Side-chain changes in a nanobody against a DUF4440 protein

The starting design is a nanobody whose three binding loops rest against a DUF4440 domain-containing protein from Bacteroidota. All structures and outcomes here are computed predictions, not measurements of affinity.

Target sequence: MRKIIWQLVLIATLTTGSISCLSAQENNLKDVESEIIEVSEKEINAFKNGDCETLDGFIDENATLYLNGRKAPNKNILIGFCNQIERPFEKPSFVGMEYLPISDSSAYVIRTMEFSKNEKVYKKEIVTKIWFKGSSGWKIVHLHSTITKL

Starting nanobody: QVQLVESGGGLVQAGGSLKVSCAASGRTIINYAMAWFRQAPGKEREFVSGISVLGGTKYADSVKGRFTISRDNTKNTVSLQMDSLKPEDTAVYYCAAELNLYLVGTEPEDFKYWGQGTQVTVSS

This is the structural model for those sequences.
Amino acid sequence: MRKIIWQLVLIATLTTGSISCLSAQENNLKDVESEIIEVSEKEINAFKNGDCETLDGFIDENATLYLNGRKAPNKNILIGFCNQIERPFEKPSFVGMEYLPISDSSAYVIRTMEFSKNEKVYKKEIVTKIWFKGSSGWKIVHLHSTITKL
Amino acid sequence: QVQLVESGGGLVQAGGSLKVSCAASGRTIINYAMAWFRQAPGKEREFVSGISVLGGTKYADSVKGRFTISRDNTKNTVSLQMDSLKPEDTAVYYCAAELNLYLVGTEPEDFKYWGQGTQVTVSS
Repeated sequence: MRKIIWQLVLIATLTTGSISCLSAQENNLKDVESEIIEVSEKEINAFKNGDCETLDGFIDENATLYLNGRKAPNKNILIGFCNQIERPFEKPSFVGMEYLPISDSSAYVIRTMEFSKNEKVYKKEIVTKIWFKGSSGWKIVHLHSTITKL
Repeated sequence: QVQLVESGGGLVQAGGSLKVSCAASGRTIINYAMAWFRQAPGKEREFVSGISVLGGTKYADSVKGRFTISRDNTKNTVSLQMDSLKPEDTAVYYCAAELNLYLVGTEPEDFKYWGQGTQVTVSS
């Protein structure tokens, strides 16, 4: 998806003003990346702190959610989990974040977490969230999460 | 906090059927993976069956095709229908719960909440 966006920009750079158009597109994607980092951190912190009303506000009413290959009926499964999980919960031994702008109003975020016992990774979680920016701000429209025990 | 109470145990003839149920209170089980374990005298507690939040089921090889796990989130219960019972199914049956959206574990250490157990005895 990122390469498709850059290919479209590249095609558009054959006109006069090409350098300015390309620079504006790159700045717009940097702005989107900064925005998605900010909202992603707020969403993660809302979950961590038990602010499940704020978390709910980041999830689109019609969001599609998949957990280990099974479709959840709606976002209420995640909000219920947020309200019930005991805190502080297990801290990951590794966290990797990938923030991937697609357009001025869309991006996806991949979070990889590893959990260790006795210096050995025993569990890994990979979460992909697709974000769209609408009139009321950025919202998650799709979430796919996979947990694997190693 | 989740409290689990098993019921429905008893004495049954080999080849018979029995249904055990687990009533949860304190919280809804909608976000909990649920499982049945059993422990025969002198043996370690062993996995029997489990059901995930989204309805995926697991069975120990020794009970596949004979036992059926189900959950009723509106009644806040999980049940185990046990058919074609054998004397080797004699054990105390325990209900277990863990807040886990993804998987149902098969080890006792995977579960935080436990019931007190219900005795199932299968006579020859």

Numbering runs sequentially along each chain, not by an antibody scheme. In CDR1, R27 and N31 meet the target helix carrying I77, G80 and Q84. In CDR2, V53 touches target I77, while L54 lies against L67, R70 and A72. CDR3 sets L99 and L101 against target F81, reaches strand residues S145 and I147 with Y102, and forms salt bridges from D110 to target K149 and from K112 to target E86.

Each candidate is made from, and compared with, the template: the best design so far. All changes are in the nanobody.

1. How does Y32→W/Y102→N/L103→H fare? It outperforms the starting design in silico and becomes the template. W32 hydrogen-bonds to target Q84, which tyrosine only grazed. N102 gives up tyrosine's hydrogen bond to target E125, keeps one to S145, and adds bonds to N68 and the S145 backbone. H103 settles against target I147. The small amide seems suited to this polar patch, but the three changes share the credit.

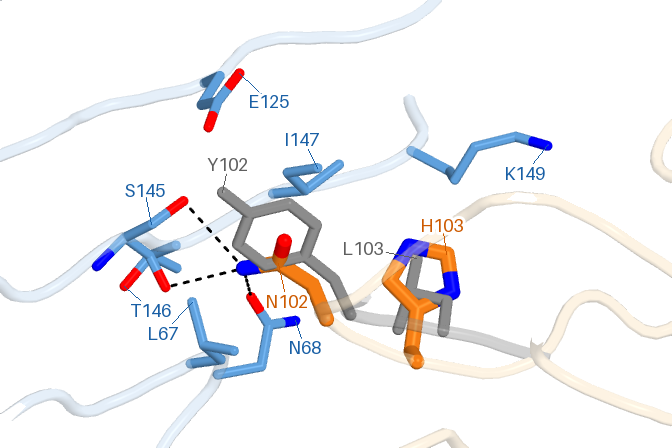
Y102→N and L103→H near target N68, E125, S145 and I147, with old side chains gray, new ones orange and target residues blue. In every panel, a dashed line is a polar contact in that particular model; the text goes by what most predictions agree on, which may be fewer bonds.

2. What follows from N100→V/L101→G/Y113→H, all in CDR3? The candidate underperforms badly in silico, with no reliable pose. In the template, N100 and Y113 make little or no target contact, whereas L101 lies against target L67, L78 and F81. Removing that hydrophobic side chain is the likeliest cause, though it is not tested alone.

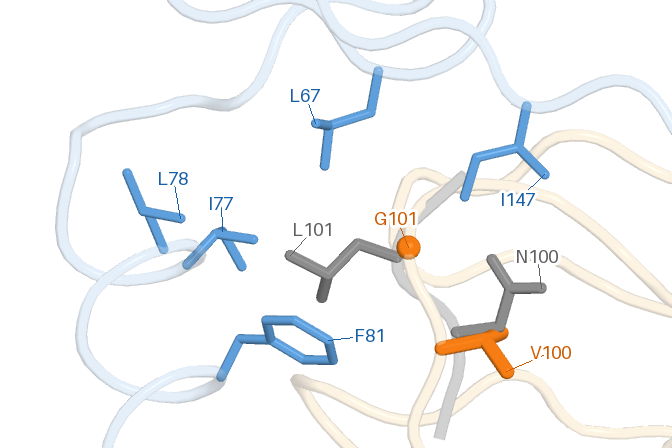
L101→G and N100→V near target L67, L78 and F81.

3. What does L54→Y do in CDR2? It underperforms the template by a wide margin in silico. Leucine fits against target L67, R70 and A72, but with tyrosine the complex cannot be placed with confidence. A long, rigid ring may not fit this spot.

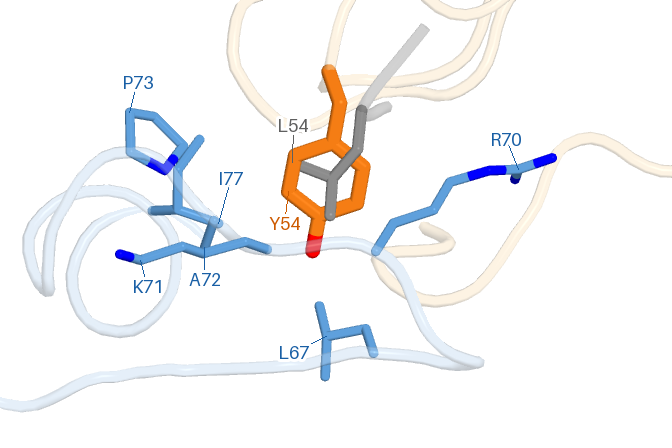
L54→Y beside target L67, R70 and A72.

4. And L54→H, with a smaller ring? This too underperforms severely in silico and yields no dependable pose. Since both rings do poorly, the surface around target L67 and A72 probably prefers leucine's branched, nonpolar shape.

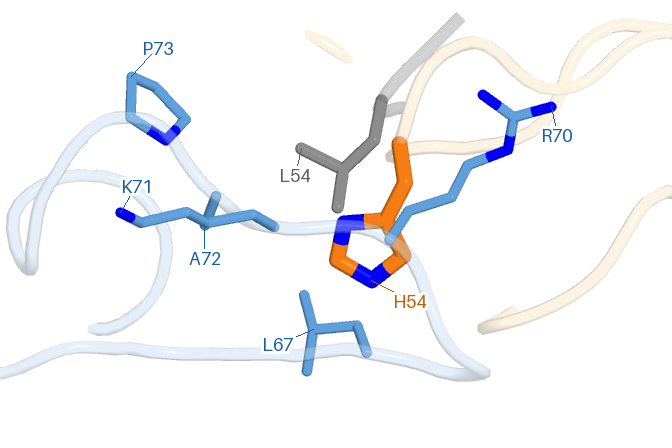
L54→H laid onto the template's pose, near target L67, R70 and A72.

5. How does N31→L in CDR1 compare? It outperforms the template in silico and is carried forward. Asparagine touched target G80 and hydrogen-bonded to Q84 and the I77 backbone. Leucine forfeits those bonds but lies against all three residues. Glycine leaves the helix surface open, and covering it with a nonpolar group appears to be worth more.

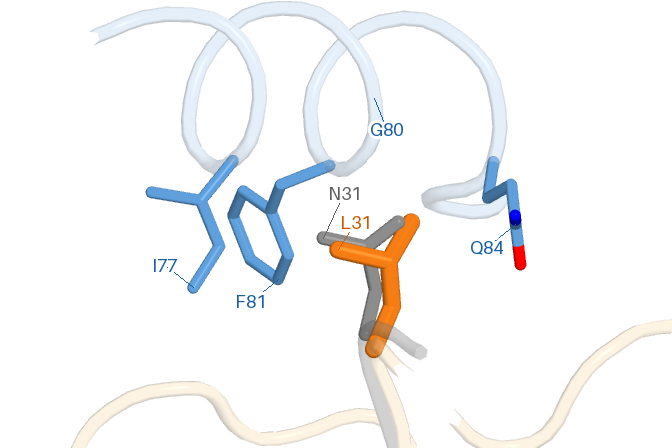
N31→L against target I77, G80 and Q84.

6. What comes of L31→Y/G56→E/N102→I? The combination underperforms heavily in silico. Y31 keeps leucine's partners, and E56 leans on target R70, which glycine scarcely reached. I102 stays against target L67, N68 and I147 but loses asparagine's hydrogen bonds, while H103 leaves I147. The lost bonds are a plausible cause, but the other changes may contribute.

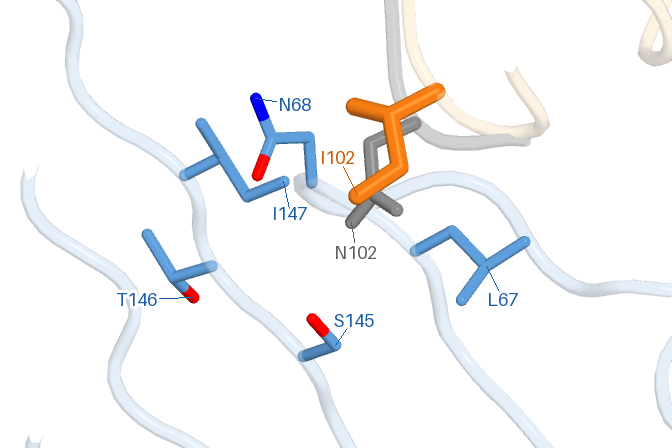
N102→I among target L67, N68, S145 and I147.

7. Where does N102→H land? It roughly matches the template in silico and is not adopted. Histidine keeps a hydrogen bond to target S145 and adds packing there, but the bonds to N68 and the S145 backbone go, as does H103's contact with I147. A polar side chain that still bonds to S145 seems sufficient.

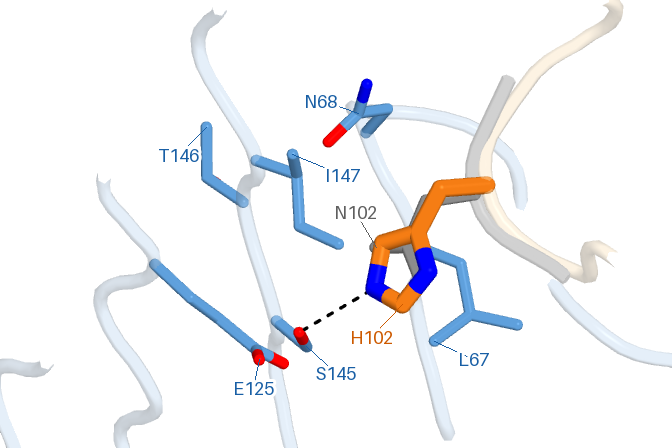
N102→H near target N68, S145 and I147.

8. What is the effect of L101→Y? In silico it underperforms sharply, leaving the pose uncertain. Leucine sits among target L67, I77 and F81, all hydrophobic. Tyrosine's extra length and polar hydroxyl are probably hard to accommodate there.

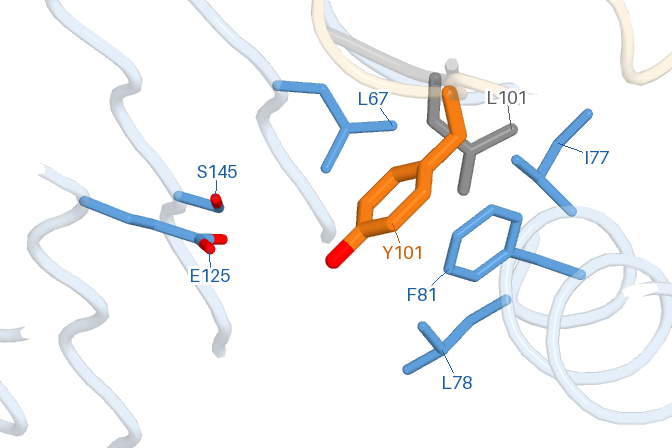
L101→Y near target L67, I77, L78 and F81.

9. How about R27→S/L101→E? The pair underperforms greatly in silico, and no trustworthy pose emerges. The template's R27 rests on target Q84, which serine may be too short to reach. Glutamate brings a charge to leucine's place among target L67, I77 and F81, likely the costlier change, although the two are not separated.

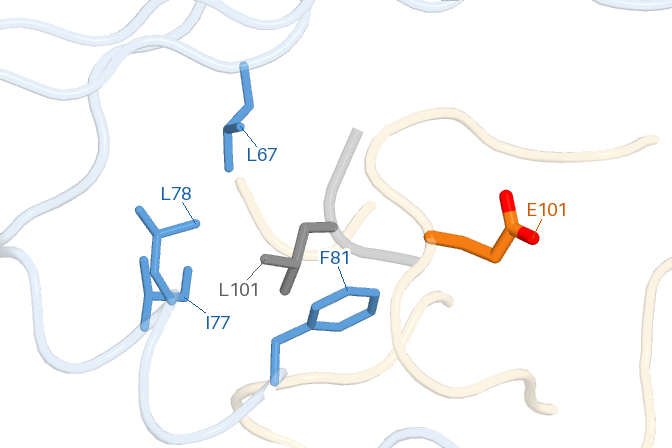
L101→E laid onto the template's pose, near target L67, I77 and F81.

10. What happens with H103→L, which restores the starting residue? It outperforms the template in silico and replaces it. Histidine touched only target I147, while leucine reaches N68 as well and may be a better nonpolar partner for isoleucine. This suggests that the first candidate gained despite its histidine.

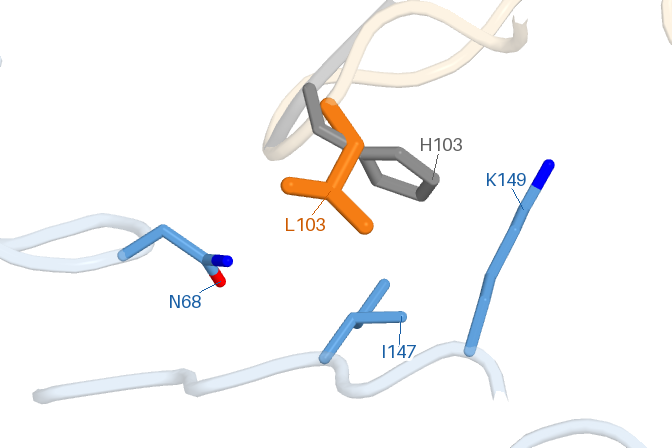
H103→L beside target N68, I147 and K149.

11. How does L31→F/L54→Y/G56→R perform? It drastically underperforms in silico, without a credible pose. Rings replace the leucines on the target's I77 helix and beside its A72, and arginine puts a positive charge near target R70. L54→Y was very damaging alone, so little can be inferred about the other two.

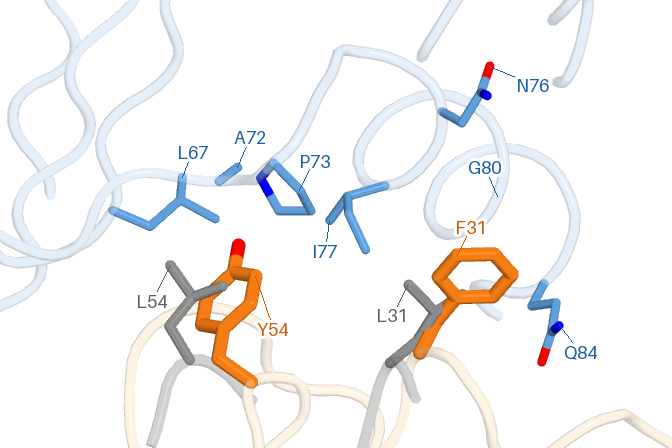
L54→Y and L31→F near target L67, A72, I77, G80 and Q84.

12. What results from W32→Y/G56→A? The candidate outperforms in silico and becomes the new template. The restored Y32 hydrogen-bonds to target Q84, just as tryptophan did. Alanine's methyl group rests on target R70, which glycine hardly touched, and the backbone of nanobody L54 gains a hydrogen bond to R70. The new contacts point to alanine, though neither change is isolated.

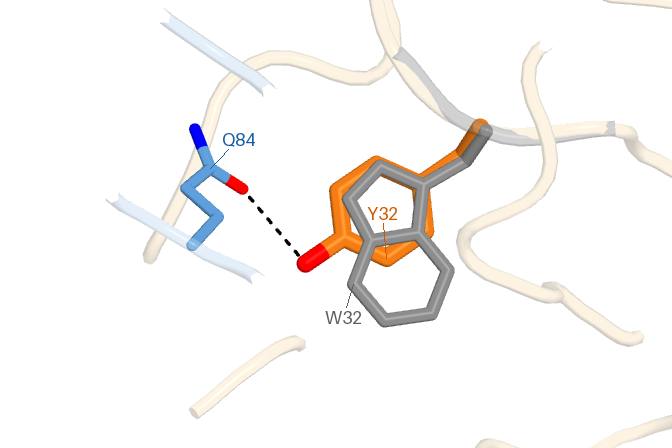
W32→Y beside target Q84.

13. What does N102→L bring? It underperforms the template in silico. Leucine packs against target L67, S145 and I147 and bonds to N68 through its backbone, but both hydrogen bonds to S145 disappear. Neighbouring L103 shifts from target N68 to K149. Because histidine kept an S145 bond and held level, that polar link probably matters.

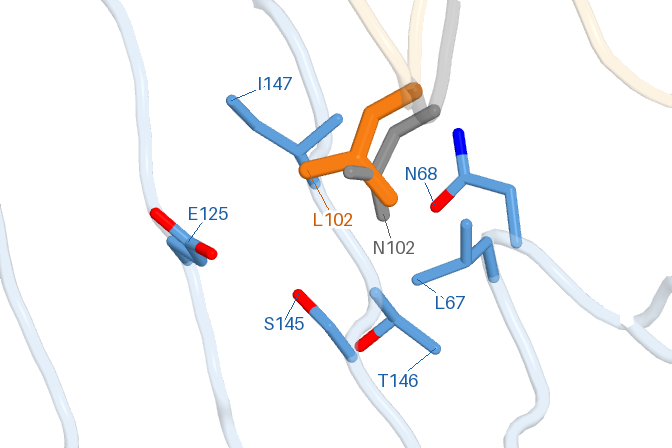
N102→L among target L67, N68, S145 and I147.

14. How does L54→V/L101→F turn out? It underperforms by a large margin in silico. The shorter V54 keeps target R70 and A72 but loses L67 and the backbone bond to R70. F101 adds target L78 to leucine's partners, while nanobody Y32 loses its bond to Q84. Either the shortened side chain or the added ring could be responsible.

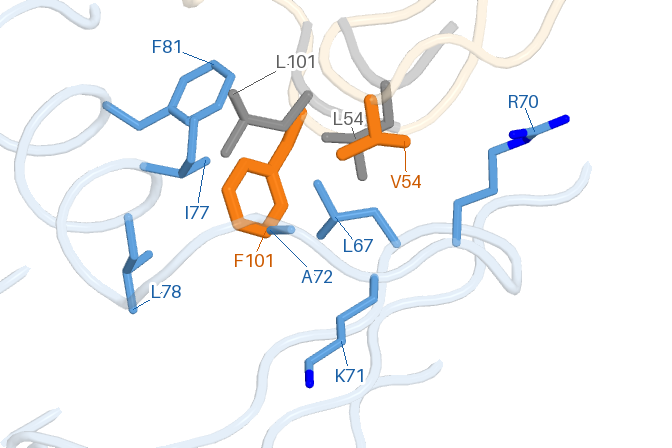
L54→V and L101→F near target L67, R70, A72, L78 and F81.

15. What of Y32→G/A56→G/N102→D? In silico, this candidate underperforms severely. G32 loses the bond to target Q84, and G56 nearly lets go of R70. D102 still bonds to target N68 but leaves S145 and I147. CDR1 also rearranges: I29 and I30 meet Q84, R27 leaves it, and L31 comes off I77 and G80. With losses in all three loops, no single cause stands out.

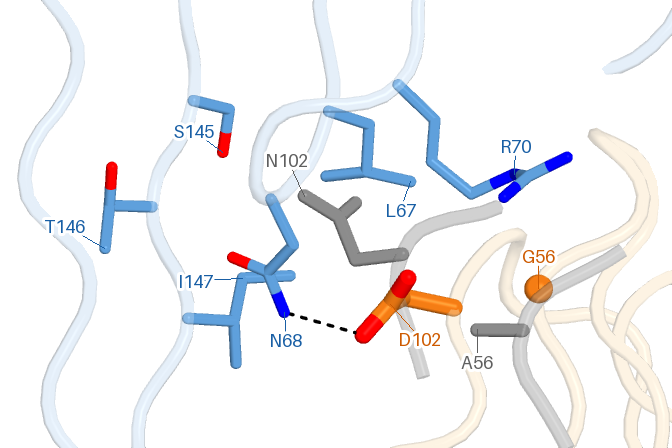
N102→D and A56→G near target N68, R70, S145 and I147.

16. How does A56→G/L101→W/L103→F do? It underperforms the template badly in silico. G56 gives up most contact with target R70, W101 adds L78 to leucine's partners, and F103 keeps I147 while trading N68 for K149. Nanobody Y32 and N102 lose their hydrogen bonds to Q84 and N68, respectively. The larger rings may push their neighbours out of position.

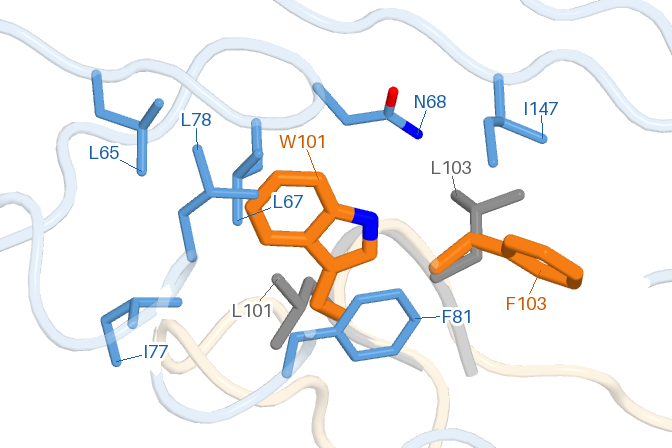
L101→W and L103→F near target L67, N68, L78, F81 and I147.

The best design overall is candidate 12, which far outperforms the start in silico and has a confidently predicted interface. Its net changes are N31→L/G56→A/Y102→N.

Final nanobody: QVQLVESGGGLVQAGGSLKVSCAASGRTIILYAMAWFRQAPGKEREFVSGISVLGATKYADSVKGRFTISRDNTKNTVSLQMDSLKPEDTAVYYCAAELNLNLVGTEPEDFKYWGQGTQVTVSS

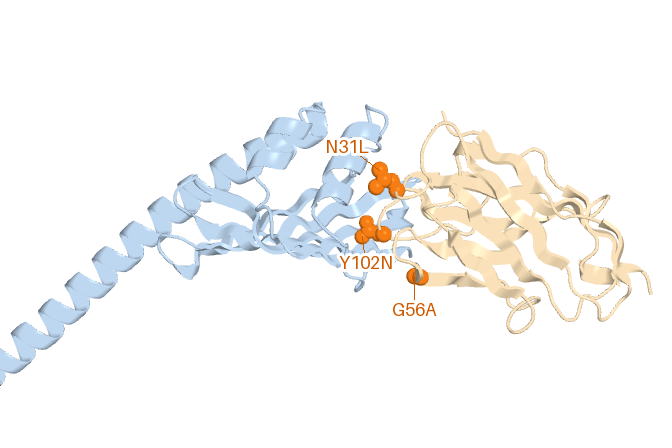
The final complex, with the target pale blue, the nanobody pale orange and the side chains that differ from the start as orange spheres.

Against this target, the predictions favor medium-sized nonpolar side chains at the core of the interface: nanobody L54 on target L67, R70 and A72, and L101 among target L67, I77 and F81. Leucine is also favored at 31, covering the target helix around G80, and at 103, beside target I147. Position 102 does best with a polar group that hydrogen-bonds to target S145, either asparagine or histidine. Alanine at 56 against target R70 and tyrosine at 32 bonding to target Q84 are favored as a pair. The final model also retains L99's packing on target F81 and the salt bridges from D110 and K112, none of them varied.

The predictions argue against rings at 54, tyrosine at 101 and a purely nonpolar side chain at 102. Glycine, glutamate and the other aromatics at 101 also look unfavorable, though they appear only alongside other changes.